# A nanobody against an ArsR/SmtB family metalloregulator

Target sequence: MSPLTFYKSLADETRLLSLLLIATEQELCVCELMQALDESQPKISRHLAQLRKAGLLQDRRQGQWVFYRISQSLPQWMQQVLLDSLHNSQTYIAHSQQRLAQMGDRPTRNGKCC

Starting nanobody sequence: QVQLVESGGGLVQAGGSLRLSCAASGSSSEIYRMGWYRQAPGKQRELVAAIYSSGITLYGDFVKGRFTISRGNAKNTVYLQMNSLSVEDTAVYYCAARDDGSSVFRKDYWGQGTQVTVSS

Folding the sequences together gives this model.
């Protein structure tokens, strides 16, 4: 993945918030991100697919659910850019974190999604 | 490496209260999230309460306002005030922490657990 592709992937609020929230929570599914970002499933799914195709996310399947995590193949310097971003973005993601927290934690969240 | 020490468990009558505490030591980085999970025999471990470094709190649905998580004056110390306890609250309570550390792949740390037993 080129540096340009990496920075272009970050240059969108839905993708950036999704990446930061996934890093914070270790792993999230589409339904959790829909609630956290207050966005539609088609929009969230499209952006997650772009991040996976670019190599920033990897997925796993469990039953009918798909879970996304930060790709372990991401170069170390790109991981560091995400980590520094996360450390300096607490206010930026706070509203989304609060919305996510209103869903509870797993397995209780699994009663509504994933 | 982070080490977690829980205290405050024990035997209490239904309707009673307990206060759990957890202190984290050995970390060179800040602790991003601290809290408690519980596990009763034959059941899955479930979230009781957590507090993020931002101050956001999170509670399991079964808590229903009976428990309160708070930070202590000491760095990386949290408390769980448990009120209106019932027999269903009997479990091993584990302190858990997620470091804010040196990696975007954050690690979770677990204490050894403290037994809470609620008698009817």

The target is a transcription factor of the ArsR/SmtB metalloregulator family, from Gammaproteobacteria. The site includes a helix end and adjoining loop (Thr24 to Gln26), a strand and loop (Ile70 to Gln72), a helical stretch from Gln79 to Ala101, and the loop residue Asp105. The nanobody meets it with all three complementarity-determining regions (CDRs) and part of its framework. Numbering is sequential along each chain and follows no antibody scheme.

Every structure and every effect on binding described here is a computed prediction, not a measurement. Each step mutates the nanobody and is compared with the parent sequence, the best design up to that point.

## CDR3 beside target Gln26

The first step changes arginine 106 to alanine in CDR3 and is predicted to be advantageous. The arginine rests against target Leu86 while its backbone hydrogen-bonds to target Gln26. Alanine gives up Leu86, keeps the bond and settles against Gln26. Elsewhere, binder Tyr32 gains a hydrogen bond to target His87, and binder Arg33 a salt bridge to target Glu25, suggesting that the smaller side chain lets the nanobody seat better. Ala106 joins the parent sequence.

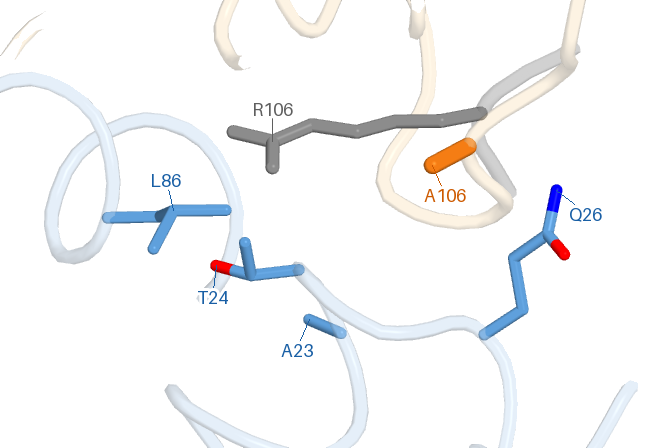
Arginine 106 to alanine near target Ala23, Thr24, Gln26 and Leu86, with the old side chain gray, the new one orange and target residues blue. Only one of the repeated predictions is pictured each time, with dashes for its possible hydrogen bonds; the text follows the consensus of the predictions, so the two can differ.

## CDR2 and the middle of CDR3

Step 2 combines tyrosine 52 to asparagine and isoleucine 56 to phenylalanine in CDR2 with valine 104 to tryptophan in CDR3, and is expected to reduce affinity greatly. In the parent sequence, Tyr52 lies against target Thr24 and Gln97 and hydrogen-bonds to target Glu25. Binder Ile56 meets target Gln97 and Gln98, and Val104 meets target Ile70, Gln79 and Leu82. The variant cannot be placed reliably on the target, and no single mutation can be blamed.

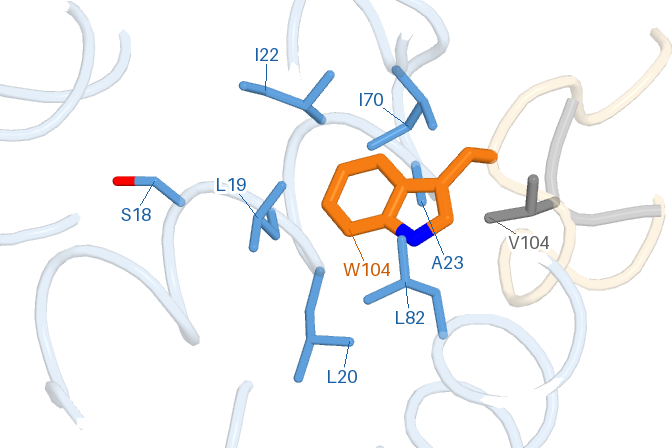
Valine 104 to tryptophan, laid onto the parent's pose, near target Leu19, Ile22, Ile70 and Leu82.

Changing tyrosine 52 to phenylalanine alone, in step 3, is predicted to be severely damaging. The ring remains, but the hydroxyl that can bond to target Glu25 is gone, and no dependable binding arrangement emerges. The polar tip of the tyrosine appears to matter in this parent.

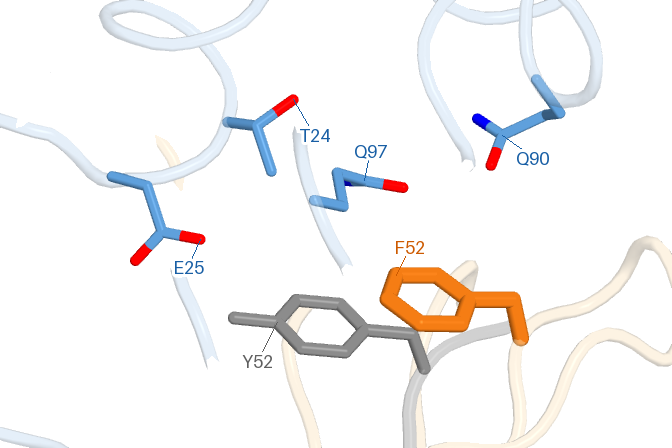
Tyrosine 52 to phenylalanine among target Thr24, Glu25, Gln90 and Gln97.

Step 4 takes tyrosine 52 to arginine, with a large expected reduction in affinity. Arginine could in principle pair with target Glu25, yet the modelled complex is uncertain. A flexible, charged donor seems a poor substitute for a hydroxyl held on a rigid ring.

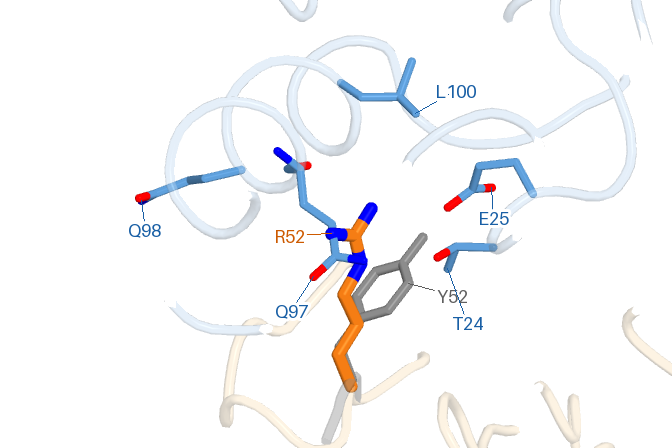
Tyrosine 52 to arginine, laid onto the parent's pose, near target Thr24, Glu25, Gln97 and Gln98.

In step 5, glycine 101 to aspartate in CDR3 is predicted to be damaging. The glycine backbone hydrogen-bonds to target His87, whereas aspartate finds no lasting partner. Binder Glu30 and Asp100 pick up contacts with that histidine, but Val104 leaves target Leu82 and Asp108 loses its bond to target Gln26. Glycine may permit a loop shape that aspartate disturbs.

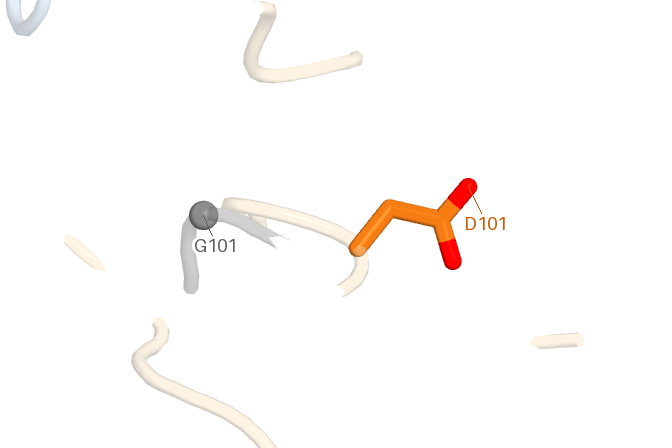
Glycine 101 to aspartate, with the parent laid onto the new pose and no target residue near enough to draw.

Phenylalanine 105 to valine, the CDR3 mutation of step 6, is expected to reduce affinity sharply. The ring spreads across target Ile70, Ser71, Gln72 and Gln79, and without it the nanobody has no convincing placement. Valine is also hydrophobic, but is probably too short to cover this surface.

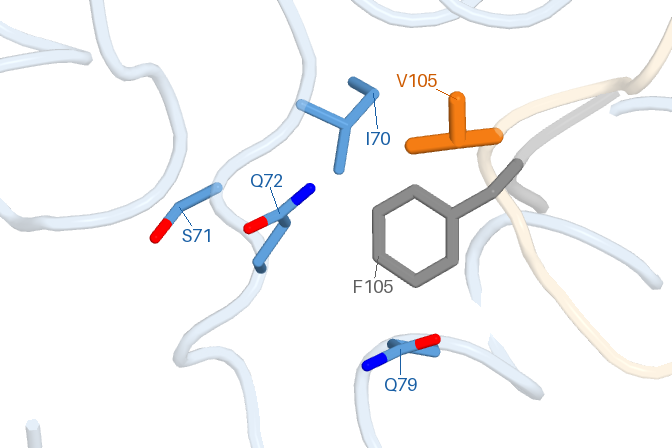
Phenylalanine 105 to valine beside target Ile70, Ser71, Gln72 and Gln79.

Step 7 changes glycine 101 to proline, alanine 106 to proline and lysine 107 to phenylalanine, a CDR3 combination predicted to be highly damaging. Binder Gly101 and Ala106 bond through their backbones to target His87 and Gln26 respectively, while Lys107 only grazes that glutamine. The variant's contacts cannot be assigned with confidence. Proline restricts the backbone and removes its amide hydrogen, a plausible cause that this step does not isolate.

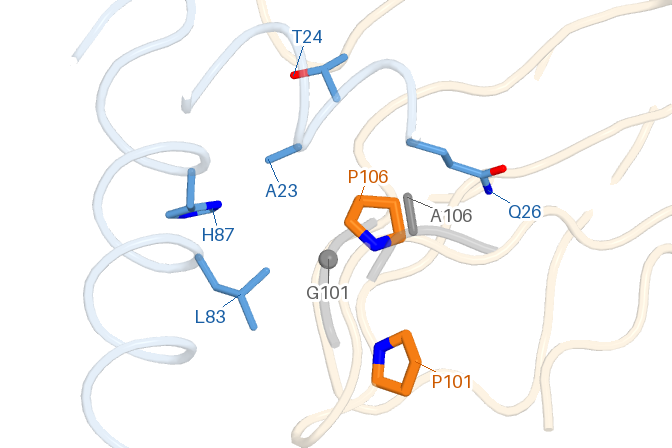
Alanine 106 to proline and glycine 101 to proline, near target Ala23, Thr24, Gln26, Leu83 and His87.

With tyrosine 52 to leucine, step 8 is expected to reduce affinity substantially. Leucine makes only glancing contact with target Gln90 and Gln97, and the nanobody shifts. Despite some new packing, binder Arg33 loses its salt bridge to target Asp105, and binder Tyr32 and Ser54 lose hydrogen bonds. The replacements at position 52 together suggest a need for tyrosine's combination of shape and polarity. The parent sequence still carries only the Ala106 mutation.

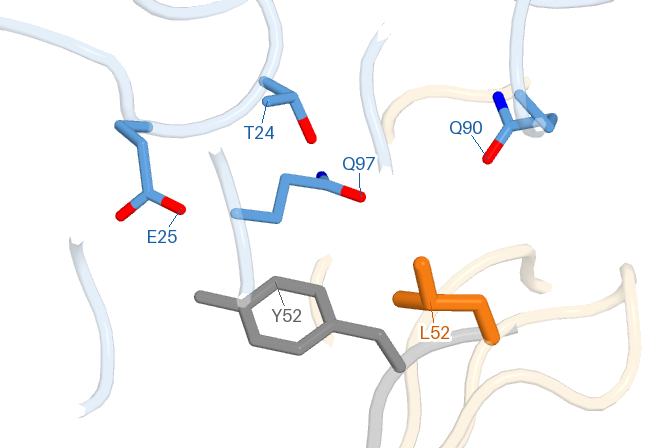
Tyrosine 52 to leucine among target Thr24, Glu25, Gln90 and Gln97.

## CDR3 along the target's strand and helices

Step 9 changes aspartate 100 to serine, serine 103 to threonine and phenylalanine 105 to tryptophan, and is expected to enhance affinity. Tryptophan covers much the same surface as phenylalanine and adds a hydrogen bond to the backbone of target Ile70, as its indole NH allows. Binder Ser100 makes a backbone bond to target His87 where aspartate had no stable contact, and Thr103, like serine, just brushes target Leu83. Binder Ala106 also gains a backbone bond to target Ala23.

Credit cannot be divided among the mutations, and all three enter the parent sequence. Target Glu25 loses its bonds to binder Arg33 and Tyr52 here, so that hydrogen bond alone is unlikely to explain the preference for tyrosine.

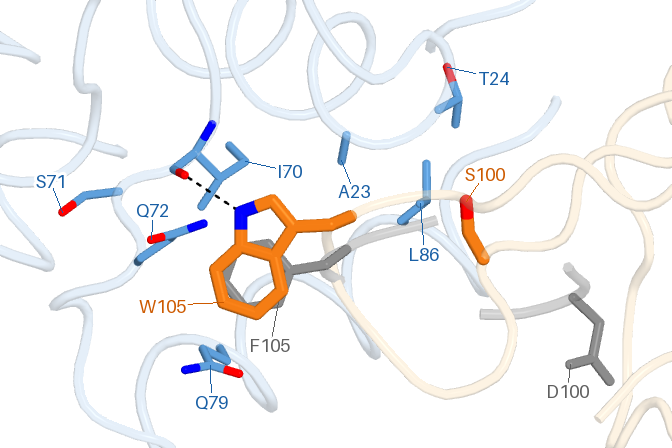
Phenylalanine 105 to tryptophan and aspartate 100 to serine, with target Ala23, Ile70, Gln72, Gln79 and Leu86.

Serine 102 to threonine, in step 10, is predicted to be tolerated, with no clear gain. Either residue only skims target Leu83, so the added methyl group probably has little to act on. The parent sequence keeps serine.

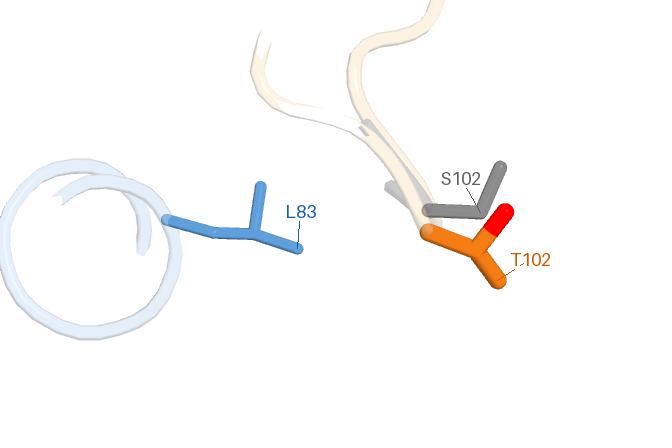
Serine 102 to threonine beside target Leu83.

Step 11 turns aspartate 108 to leucine and is predicted to be damaging. Aspartate hydrogen-bonds to target Gln26, while leucine has no polar group to offer and makes no persistent contact. The lost bond is the likely cost.

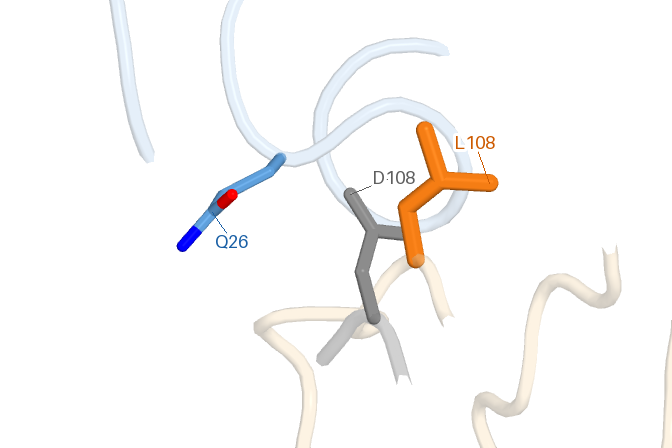
Aspartate 108 to leucine beside target Gln26.

In step 12, arginine 33 to alanine in CDR1 accompanies tryptophan 105 to phenylalanine and alanine 106 to proline, and the set is expected to reduce affinity greatly. No trustworthy complex results. The mutations remove the groups that bond to target Asp105 and Ile70, and constrain a backbone that bonds to target Ala23 and Gln26. Any of these could contribute.

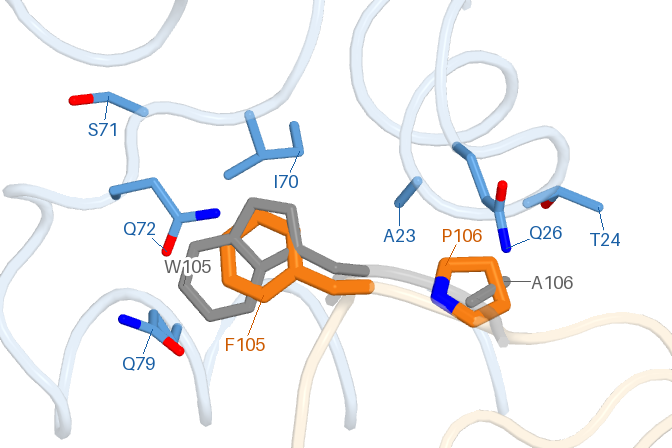
Tryptophan 105 to phenylalanine and alanine 106 to proline, near target Ala23, Gln26, Ile70 and Gln79.

## The helical surface from target Leu86 to Gln98

Step 13, isoleucine 56 to glutamine in CDR2, is predicted to be damaging. Both side chains lie against target Gln98, so the contacts do not explain the difference. Isoleucine's nonpolar, less flexible chain may simply fit better.

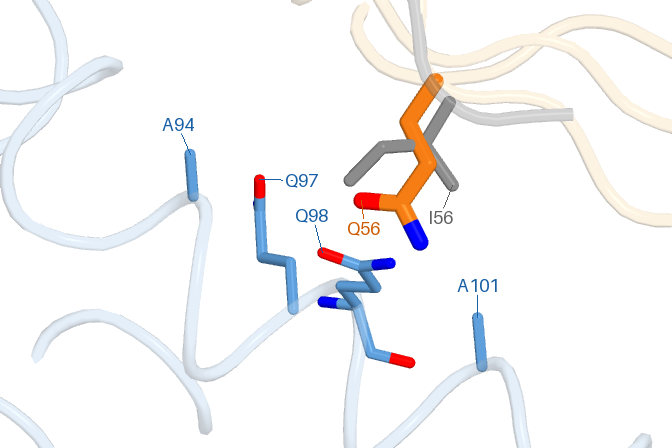
Isoleucine 56 to glutamine near target Ala94, Gln97, Gln98 and Ala101.

Tyrosine 32 to tryptophan, serine 54 to asparagine and serine 100 to aspartate, one in each CDR, make up step 14, which is expected to reduce affinity. Trp32 keeps the contacts with target Thr24, Leu86 and His87. Asn54 keeps a bond to target Gln97 and adds one to the backbone of target Gln90, and the bonds to target Glu25 return. However, binder Asp100 loses hold of target His87, and Ala106 parts from target Ala23 and Thr24. New hydrogen bonds need not make up for losses elsewhere.

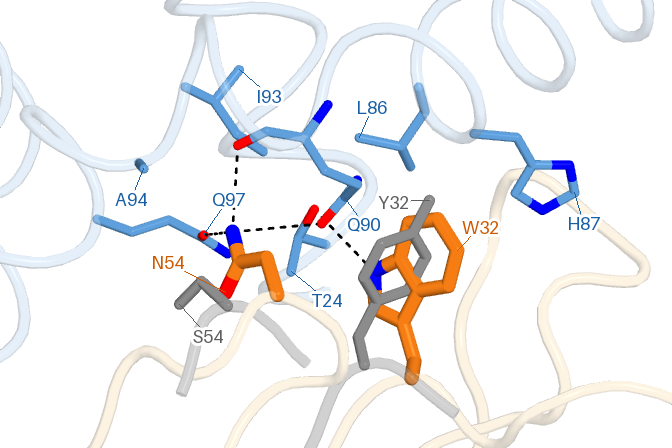
Tyrosine 32 to tryptophan and serine 54 to asparagine, with target Thr24, Leu86, His87, Gln90 and Gln97.

Serine 100 to glutamine, in step 15, is predicted to be tolerated, leaving affinity about level. Glutamine retains the backbone bond to target His87, reaches target Leu86 and bonds to the backbone of target Ala23. Binder Ala106 loses its own bond to that alanine, and Val104 leaves target Leu83, so gains and losses may cancel. Serine stays.

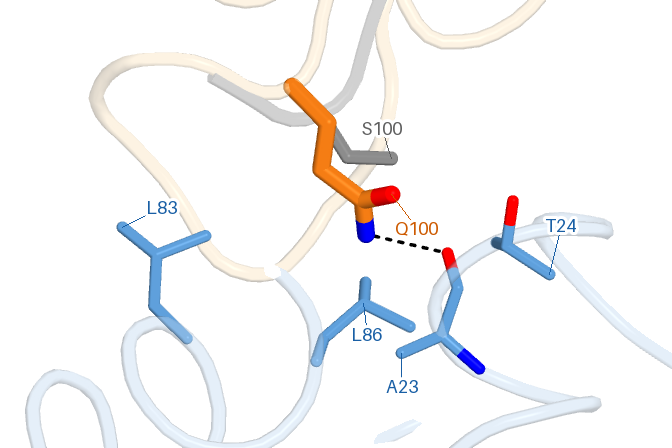
Serine 100 to glutamine among target Ala23, Thr24, Leu83 and Leu86.

Step 16 joins serine 29 to lysine and arginine 33 to glycine in CDR1 with serine 100 to arginine, and is predicted to be severely damaging. Binder Ser29 has no regular partner, but Arg33 pairs with target Asp105 and Ser100 bonds to target His87. The variant has no well-defined placement. As in step 12, the lost salt bridge is a suspect, though it is not tested alone.

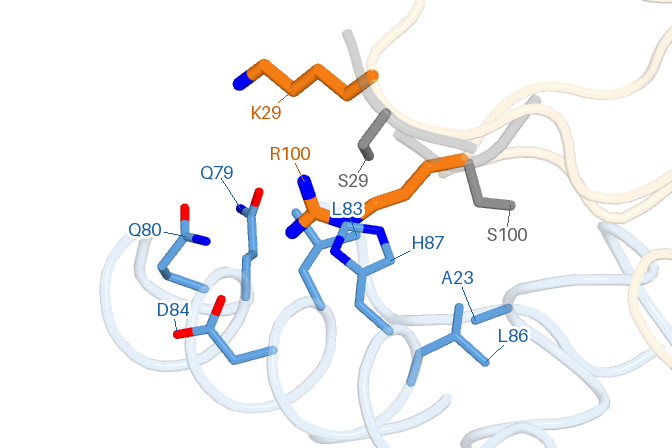
Serine 100 to arginine and serine 29 to lysine, laid onto the parent's pose, near target Leu83, Asp84, Leu86 and His87.

In step 17, tyrosine 32 to leucine in CDR1 is expected to enhance affinity greatly. Leucine keeps contact with target Thr24 and Leu86 but releases target His87, which binder Glu30 now touches. Binder Tyr52 regains target Thr24 and its bond to target Glu25, although Val104 and Ala106 lose some contacts. A compact aliphatic side chain may fit this partly nonpolar spot better than a ring, but the contacts do not fully account for so large an effect. Leu32 enters the parent sequence.

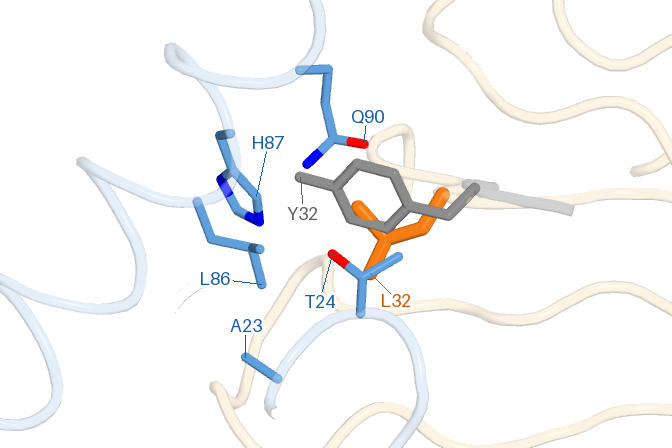
Tyrosine 32 to leucine among target Ala23, Thr24, Leu86, His87 and Gln90.

Step 18 changes serine 53 to arginine and isoleucine 56 to threonine in CDR2, along with serine 100 to threonine, and is predicted to be tolerated without benefit. Arg53 trades a hydrogen bond with target Gln90 for packing against it and a bond to the backbone of target His87. Thr56 loses target Ala94 but keeps Gln97 and Gln98, and Thr100 still bonds to the histidine, though no longer through its backbone. Opposing effects may be hidden here, and the parent sequence is unchanged.

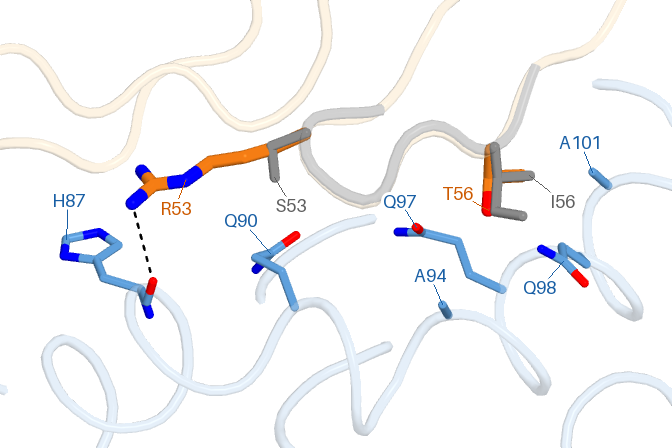
Isoleucine 56 to threonine and serine 53 to arginine, with target His87, Gln90, Ala94, Gln97 and Gln98.

## The interface as a whole

The best design comes from step 17. It carries Leu32, Ser100, Thr103, Trp105 and Ala106, and is predicted to bind far better than the starting nanobody.

Final nanobody sequence: QVQLVESGGGLVQAGGSLRLSCAASGSSSEILRMGWYRQAPGKQRELVAAIYSSGITLYGDFVKGRFTISRGNAKNTVYLQMNSLSVEDTAVYYCAARDSGSTVWAKDYWGQGTQVTVSS

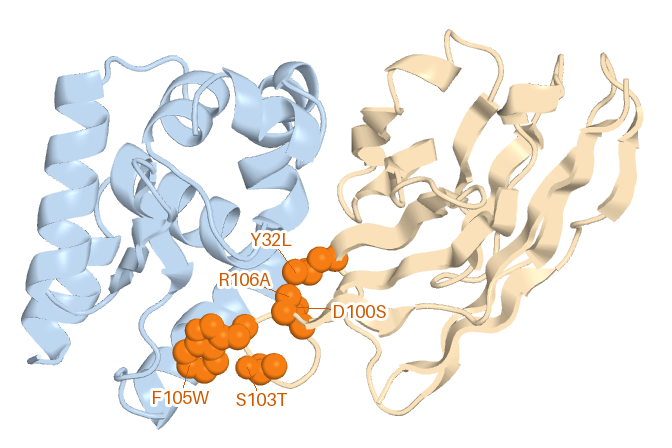
The whole final complex, with the target pale blue, the binder pale orange and side chains that differ from the start as orange spheres.

The predictions favor aromatic side chains at two binder positions: tyrosine at 52, between target Thr24, Glu25 and Gln97, and a broad ring at 105, where tryptophan can also bond to the backbone of target Ile70. They favor leucine over a ring at 32, against target Thr24 and Leu86, isoleucine over glutamine at 56, and alanine over arginine at 106.

Around these, the favored design keeps a polar network. Binder Arg33 and Tyr37 engage target Asp105, binder Arg98, Asp108 and the Ala106 backbone engage target Gln26, and binder Ser53 and Ser54 bond to target Gln90 and Gln97. Position 100, beside target His87, accepts neutral polar residues, and 102 takes serine or threonine. The predictions argue against replacing Tyr52, shrinking 105 to valine, putting aspartate at 101 or making 108 nonpolar. Less directly, since the evidence comes from combined mutations, they also discourage removing Arg33 or placing proline where the CDR3 backbone meets the target.